# Editing a nanobody against a Thermosulfurimonas protein

The target was a nucleotidyltransferase domain-containing protein from Thermosulfurimonas.

Target sequence: MVAPREIQNVEDLREFLRRFVLGRRVRIYLFGSRARGDSTETSDVDLALEGPPEEVRRLLVELSEICEESCLPQKVDLVDLNLVEESFRQRVRKEGILWAP

Starting nanobody (VHH), numbered sequentially along its chain: QVQLQESGGGLVQAGGSLRLSCAASGSISRVPDWGWYRQAPGKQRELVAHSTSDGSTNYADSVKGRFTISRDNAKNTVYLQMNSLKPEDTAVYYCNAAIQPPSRPVTFYWGQGTQVTVSS

Folding the sequences together gives this model.
């Protein structure tokens, strides 16, 4: 696994995430302003995880730690799609950008 | 805004029991997902037990049948009952809370840790 300090920008994060979910039944979507195309360089990175609830929860803890230890200047916001309203979940699936796998 | 305080650690003989508690204070917007983690010297921190807000539990294989996670939602408190303790259970134990308000990002909180030492 790539060391967290090697994650320095949004592109590094996307590449890391594709490897992070290998062999797991989890999908990661980018959503929010970056997915809509109305973000700036300093905008948060909004990520939503979908998959079996126990696995998603374990990965969220791990990913939160990795992002905190990274050199990424943006804030990464994480959402568990198992805990949102169905309308929100459907919007993420429809309008979000699948980043991983 | 949320602070976690572990308690209940200490020195115990092999075969003994301890009960850890972790209470959250501050503004709690939702029932947390709770976790207990531990870290022994020179080792990576590992998950011990997890209790989700929907009532599901999960345990590391090394503690199944010996440890029980439980919660009191009214007190915003999680517990870890540790029975049949072994020297290899010696570690600093940390509680973790994950809180996700409606349509908002999840926030993770960690306690400062409590030492558990199991002597032969």
């Amino acid at each position: 696994m790539v060391a967290p300090r090697e994650i320095q920008n949004v592109e590094d994060l996307r590449e890391f995430l594709r490897r992070f979910v290998l062999g797991r039944r989890v999908r990661i979507y980018l959503f929010g302003s970056r997915a809509r195309g109305d973000s700036t360089e300093t905008s948060d990175v909004d990520l939503a995880l979908e998959g079996p609830p126990e696995e998603v929860r374990r990965l969220l803890v791990e990913l939160s730690e990795i992002c905190e230890e990274s050199c990424l200047p943006q804030k990464v916001d994480l959402v568990d799609l198992n805990l949102v309203e169905e309308s929100f979940r459907q919007r993420v699936r429809k309008e979000g950008i699948l980043w991983a796998p | 805004q949320v602070q976690l305080q572990e308690s209940g650690g200490g020195l115990v003989q092999a075969g003994g029991s301890l009960r850890l508690s972790c209470a959250a204070s501050g503004s709690i917007s939702r029932v947390p997902d709770w976790g207990w983690y531990r870290q022994a010297p020179g080792k990576q921190r590992e998950l011990v037990a997890h209790s989700t807000s929907d009532g599901s539990t999960n345990y590391a294989d090394s503690v199944k049948g010996r440890f029980t996670i439980s919660r009191d939602n009214a007190k915003n408190t999680v517990y870890l009952q540790m029975n049949s303790l072994k020297p290899e259970d010696t570690a600093v134990y940390y509680c973790n809370a994950a809180i996700q308000p409606p349509s908002r990002p999840v926030t993770f909180y960690w306690g400062q840790g409590t030492q558990v030492t199991v002597s032969s």

All structures and binding outcomes here were predicted by computation, and none was measured.

## The CDR1 and CDR3 loops

The first design made the edit V106P in the binder's CDR3, where the valine lay against target L78 and shared a backbone hydrogen bond with it. Predicted binding was greatly reduced, and no reliable pose emerged. Proline lacks an amide hydrogen and restricts the backbone, so it may have disrupted that pairing.

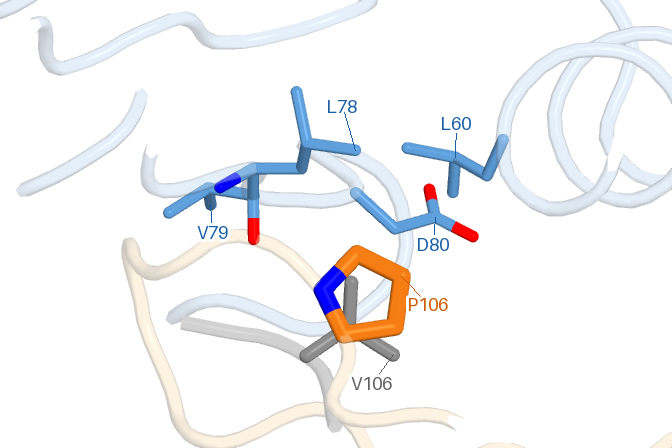
V106P laid onto the earlier pose near target L60, L78, V79 and D80, with the old side chain gray, the new one orange and target residues blue. The close-ups each come from a single predicted structure, whose polar contacts are dashed; the text goes by what most predictions agree on, which may be fewer bonds.

D33R/F108V replaced a CDR1 aspartate that formed a salt bridge with target R57 and a CDR3 phenylalanine that rested on target L60, V61 and S64. This design ranked far worse than the start and could not be placed confidently. Repulsion between arginines and lost hydrophobic bulk were both plausible causes.

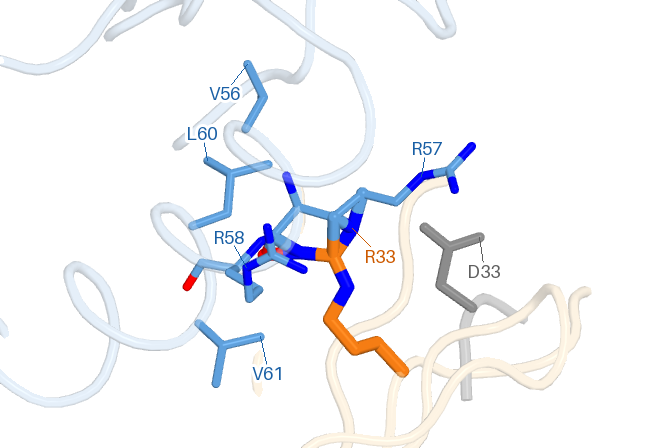
D33R with target V56, R57, R58, L60 and V61.

S29I/V106P changed a CDR1 serine with no steady target contact, along with the valine paired with target L78. Predicted affinity rose sharply, and this design became the incumbent, the base for further edits.

The pose shifted. Binder P106 now lay against target V84, and binder F108 took over the backbone pairing with target L78. In CDR1, R30 hydrogen-bonded to the backbone of target L83, while P32 and D33 settled against that leucine. Binder D33 kept its salt bridge to target R57 but stopped packing on it, and binder L47 and N58 left target R58 and E54. Since V106P alone had ranked far worse, S29I evidently mattered in this combination. Yet I29 made no steady contact, so the contacts did not explain how.

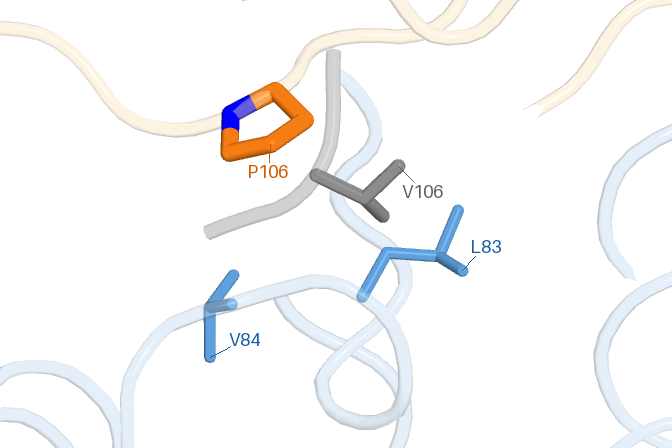
V106P near target L83 and V84, with the old binder laid onto the new pose.

P101A removed a CDR3 proline that had no lasting contact with the target. The result was a better predicted binder and became the incumbent. The alanine made no steady contact either, so any benefit was presumably indirect, perhaps through a less constrained loop.

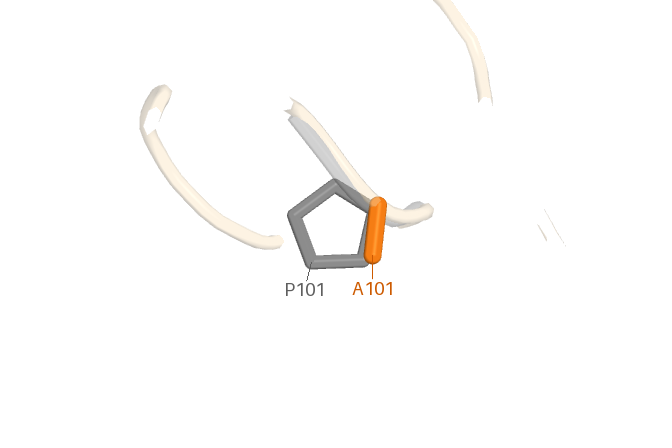
P101A, with no target residue close enough to be drawn.

## Target L83 and the patch around F88

P32N/N58S altered the CDR1 proline resting on target L83 and a CDR2 asparagine that no longer had a steady partner. The calculation strongly disfavored the pair. Binder N32 only grazed L83, and S58 made no steady contact. Binder W110 gained contact with target S64, but R30 lost its hydrogen bond and D33 its salt bridge. A disturbed CDR1 seemed likely, although neither edit was tested alone.

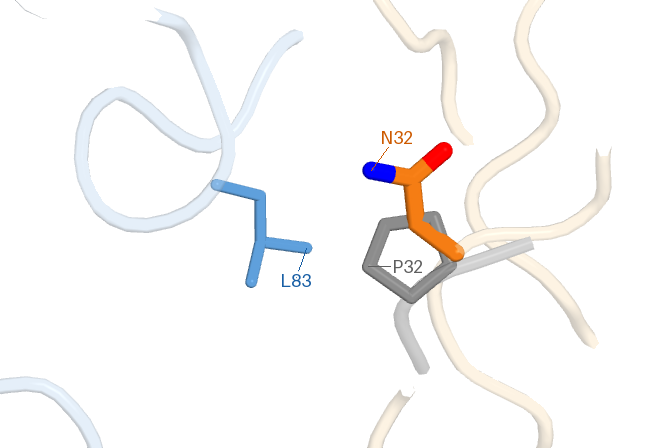
P32N beside target L83.

In CDR3, P105L replaced a proline nestled against target F31, V79 and F88. Predicted affinity fell steeply. Leucine kept those partners and added target V84, so lost contacts could not explain the drop. The proline ring may have held the loop in a shape suited to this hydrophobic patch.

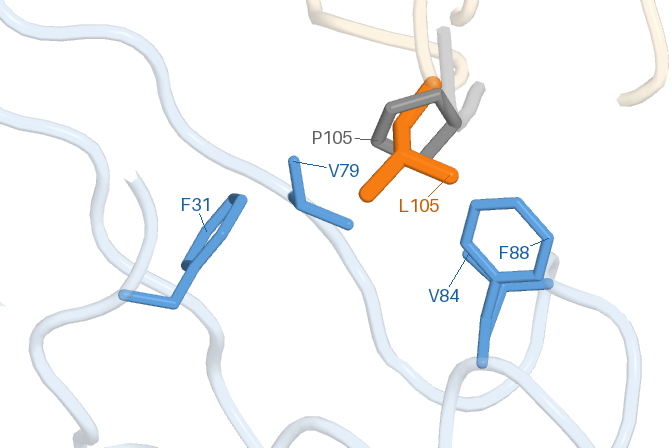
P105L among target F31, V79, V84 and F88.

## The target strand around L78 and its neighbors

F108V shrank the binder residue that touched target L60, V61 and L78 and paired with the L78 backbone. Predicted binding was essentially unchanged, and the incumbent stayed. Valine gave up V61 but kept the other contacts and the hydrogen bond, while binder W110 picked up target S64. The aromatic ring appeared dispensable in this setting.

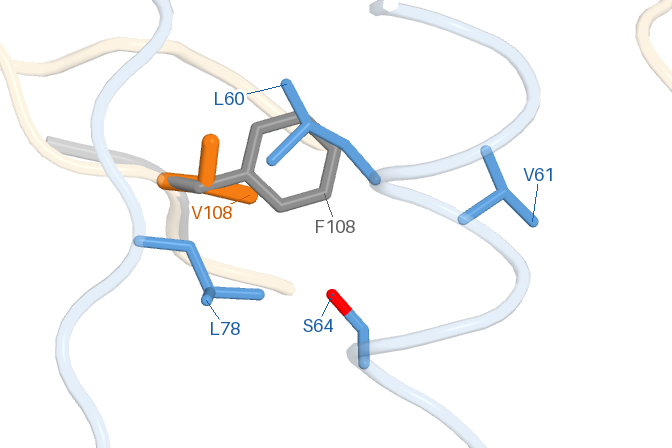
F108V with target L60, V61, S64 and L78.

Next door, T107N changed a binder threonine that leaned on target D77. The design ranked far worse. Asparagine only brushed target D77, L78 and V79. Threonine's branched side chain favors an extended backbone, which may have helped CDR3 lie along the target strand.

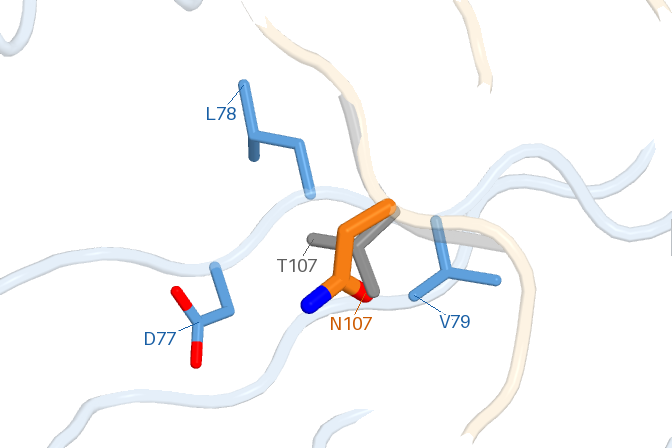
T107N alongside target D77, L78 and V79.

F108Y added a hydroxyl to the binder ring that sat against target L60, V61 and L78. It gave a much poorer predicted binder. Tyrosine contacted target L60, D80 and L83, and the backbone hydrogen bond to L78 was gone. The polar tip probably fitted the hydrophobic site badly and drew the residue out of position.

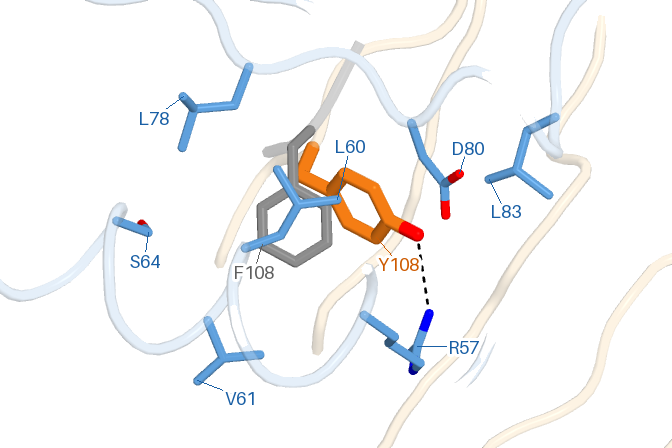
F108Y with target R57, L60, V61, S64, L78, D80 and L83.

## Hydrophobic contacts of CDR1 and CDR3

P105V put a small branched side chain in place of the binder proline on target F31, V79 and F88. Predicted binding was reduced. Valine held V79 and F88 but traded F31 for target V84. Like leucine, it offered a nonpolar surface without proline's backbone constraint, which may have been the missing ingredient.

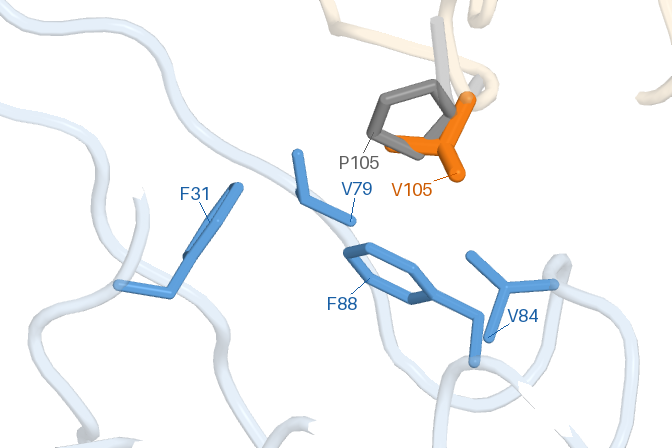
P105V among target F31, V79, V84 and F88.

P32F introduced an aromatic ring where the CDR1 proline met target L83. This design ranked worse than the incumbent. Despite its size, phenylalanine hardly reached L83. Binder R30 also lost its hydrogen bond there, although W110 gained target S64. Loop shape seemed to count for more than hydrophobic bulk.

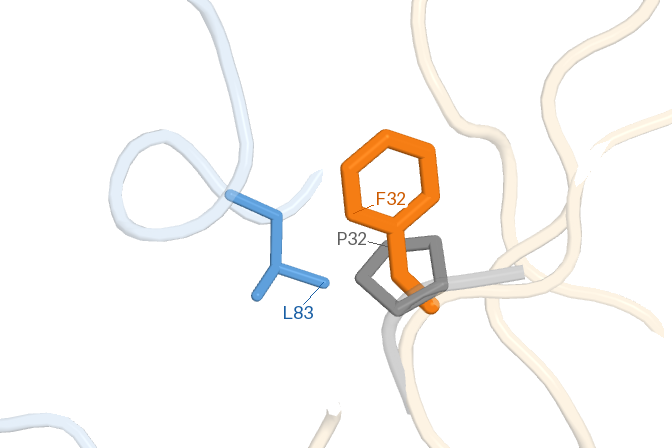
P32F beside target L83.

N96P/F108I edited both ends of CDR3: an asparagine that skimmed target V61, and the phenylalanine on target L60, V61 and L78. Predicted affinity fell a long way. Binder P96 had no steady contact, and I108 kept its packing and backbone bond with L78 but lost L60 and V61. Binder W110 again reached target S64. Because valine had been tolerated at 108, backbone strain from the new proline was a reasonable suspect, but isoleucine could also have contributed.

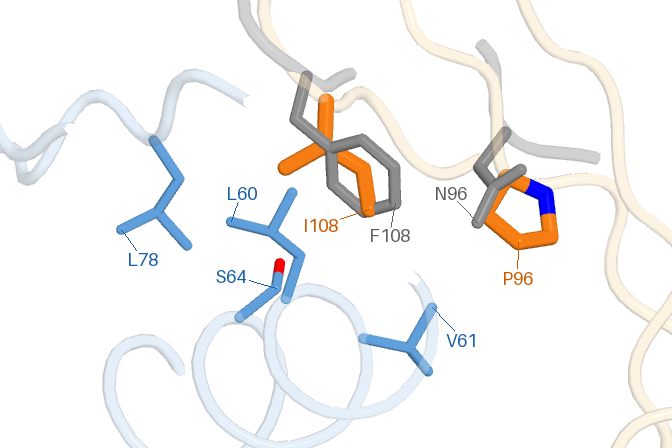
N96P/F108I with target L60, V61, S64 and L78.

P32R swapped the compact binder proline on target L83 for a long, charged side chain. It was heavily disfavored by the calculation. Binder R32 hydrogen-bonded to the L83 backbone, but the proline's packing and R30's own bond disappeared, while W110 gained target S64. Each design that replaced P32 had lost the R30 bond, suggesting that proline helped position its neighbor.

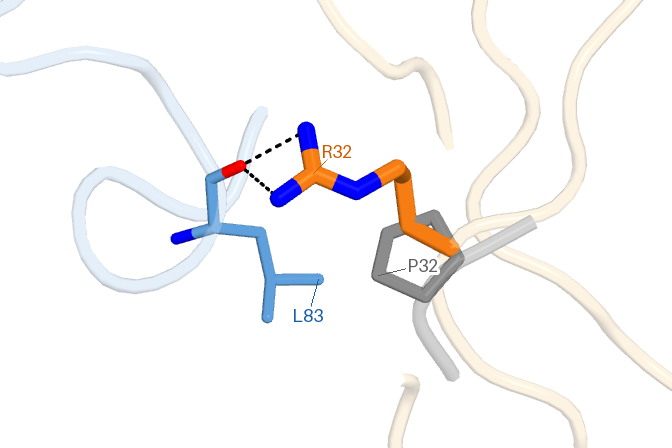
P32R beside target L83.

## Around target R57

D33N neutralized a binder aspartate that formed a salt bridge with target R57, touched L83 and sat near the negatively charged target D80. The design ranked about the same and was not kept. Asparagine retained L83 without the salt bridge, and binder P106 also reached L83. Relief from repulsion by D80 may have offset the lost attraction.

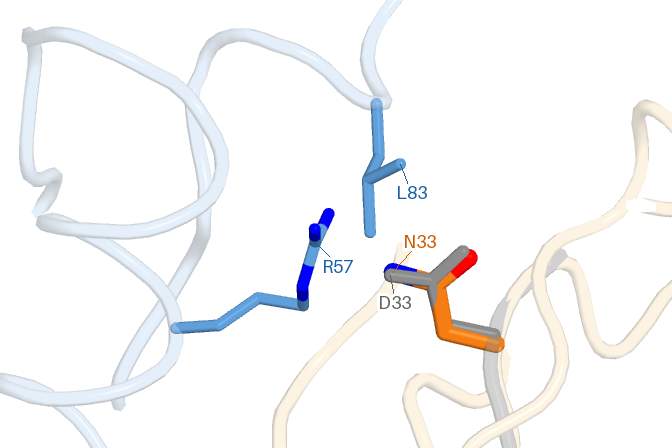
D33N with target R57 and L83.

A98D placed a negative charge in CDR3, where alanine had made only glancing contact with target L83. Predicted binding improved, making this the new incumbent. The aspartate formed a salt bridge with target R57 and packed against L83. Giving that arginine another acidic partner alongside binder D33 probably accounted for the gain.

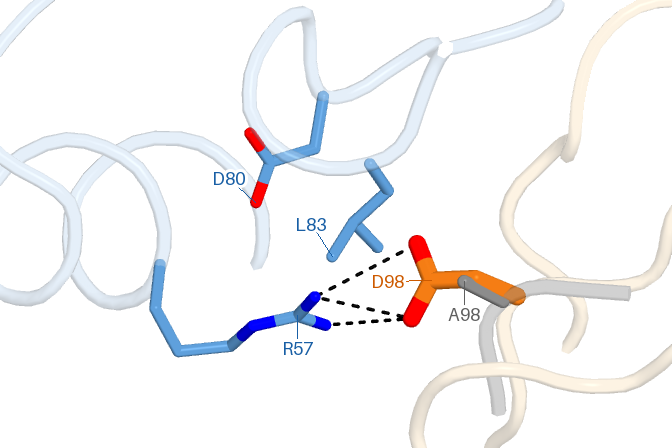
A98D with target R57, D80 and L83.

## From target D77 to L83 and F88

R104N replaced the CDR3 arginine that formed a salt bridge with target D77. The result was a far poorer predicted binder with no dependable pose. Short, neutral asparagine presumably could supply neither the reach nor the charge of arginine.

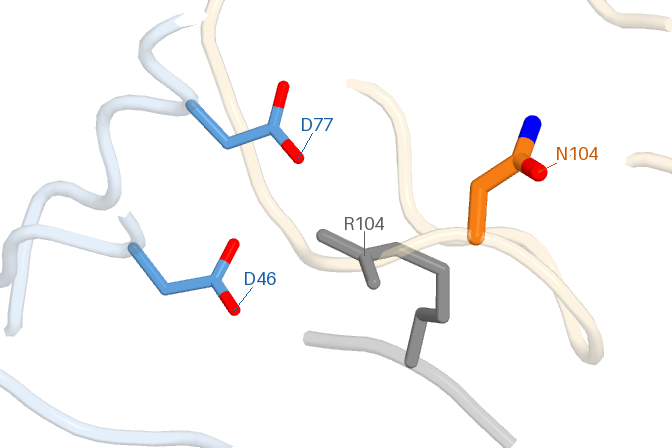
R104N laid onto the earlier pose near target D46 and D77.

P105I revisited the binder proline on target F31, V79 and F88. Predicted binding was sharply reduced, although isoleucine touched the same residues. The contacts offered no explanation, but together with leucine and valine, the result pointed to a need for proline's particular shape or rigidity.

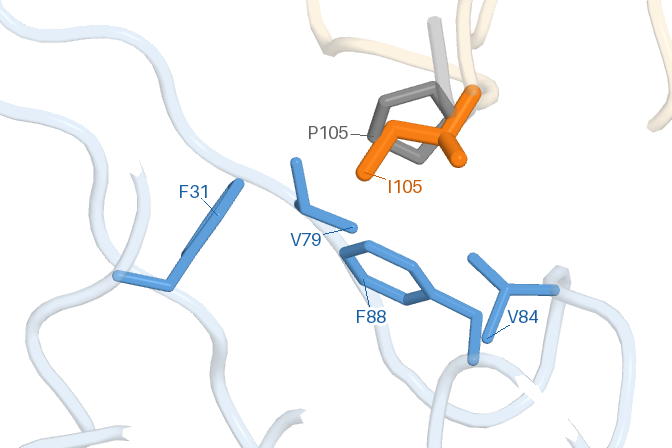
P105I among target F31, V79, V84 and F88.

T107D put a carboxylate where the binder threonine rested on target D77. The design ranked far worse, and its pose was uncertain. Like charges may have repelled each other, but neutral asparagine had also fared badly, so losing threonine's shape probably mattered too.

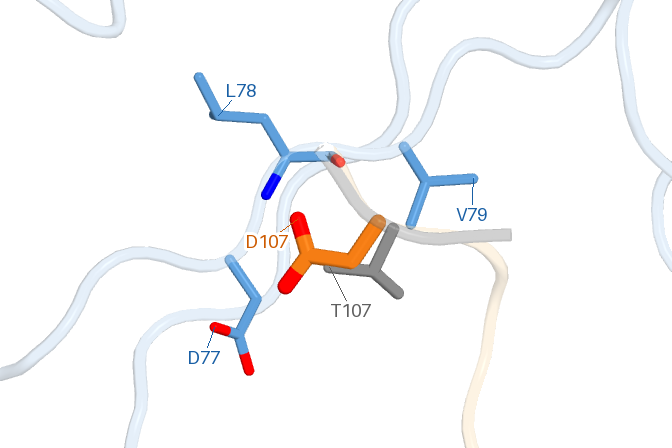
T107D laid onto the earlier pose near target D77, L78 and V79.

R30Y/D33K changed the CDR1 arginine bonded to the backbone of target L83 and the aspartate that engaged target R57 and L83. The calculation strongly disfavored it and yielded no trustworthy pose. Lysine may have been repelled by R57, and tyrosine may have forfeited the hydrogen bond, but their effects could not be separated.

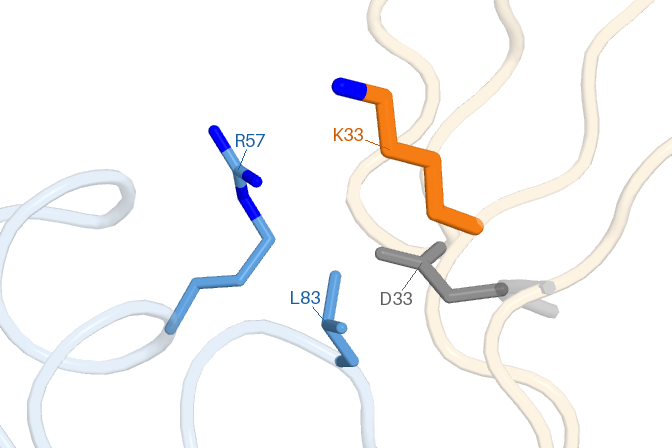
D33K with target R57 and L83.

## The whole interface

The best design carried S29I/A98D/P101A/V106P and was a far better predicted binder than the start, with a confidently modelled interface.

Its sequence: QVQLQESGGGLVQAGGSLRLSCAASGSIIRVPDWGWYRQAPGKQRELVAHSTSDGSTNYADSVKGRFTISRDNAKNTVYLQMNSLKPEDTAVYYCNADIQAPSRPPTFYWGQGTQVTVSS

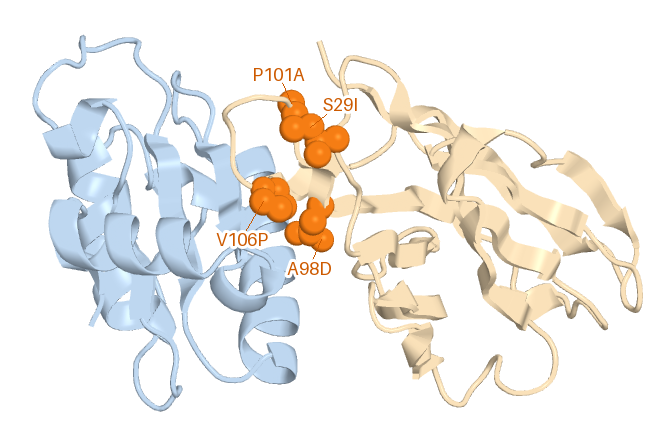
The whole final complex, with the target pale blue, the binder pale orange and side chains that differ from the start as orange spheres.

The predictions favored a binder that laid CDR3 along the target strand, with a backbone hydrogen bond from position 108 to target L78. That position suited a nonpolar side chain, with phenylalanine and valine about equal. Nearby, the preferred binder residues were proline at 105 against target F31, V79 and F88, and arginine at 104 and threonine at 107 against target D77.

Target L83 was best served by binder P32 and a hydrogen bond from R30. Target R57 favored an aspartate at binder position 98, while position 33 accepted aspartate or asparagine. Binder I29 with P106, and A101, seemed to help through pose or loop shape. Framework Y37, R45 and W110 covered target V61, S64 and E65, but were never edited.

The calculations argued against replacing binder P32 or P105, even with larger hydrophobic residues, and against tyrosine at 108, asparagine at 104, and asparagine or aspartate at 107. A positive charge at binder position 33 also looked best avoided, though it was only tried alongside other edits.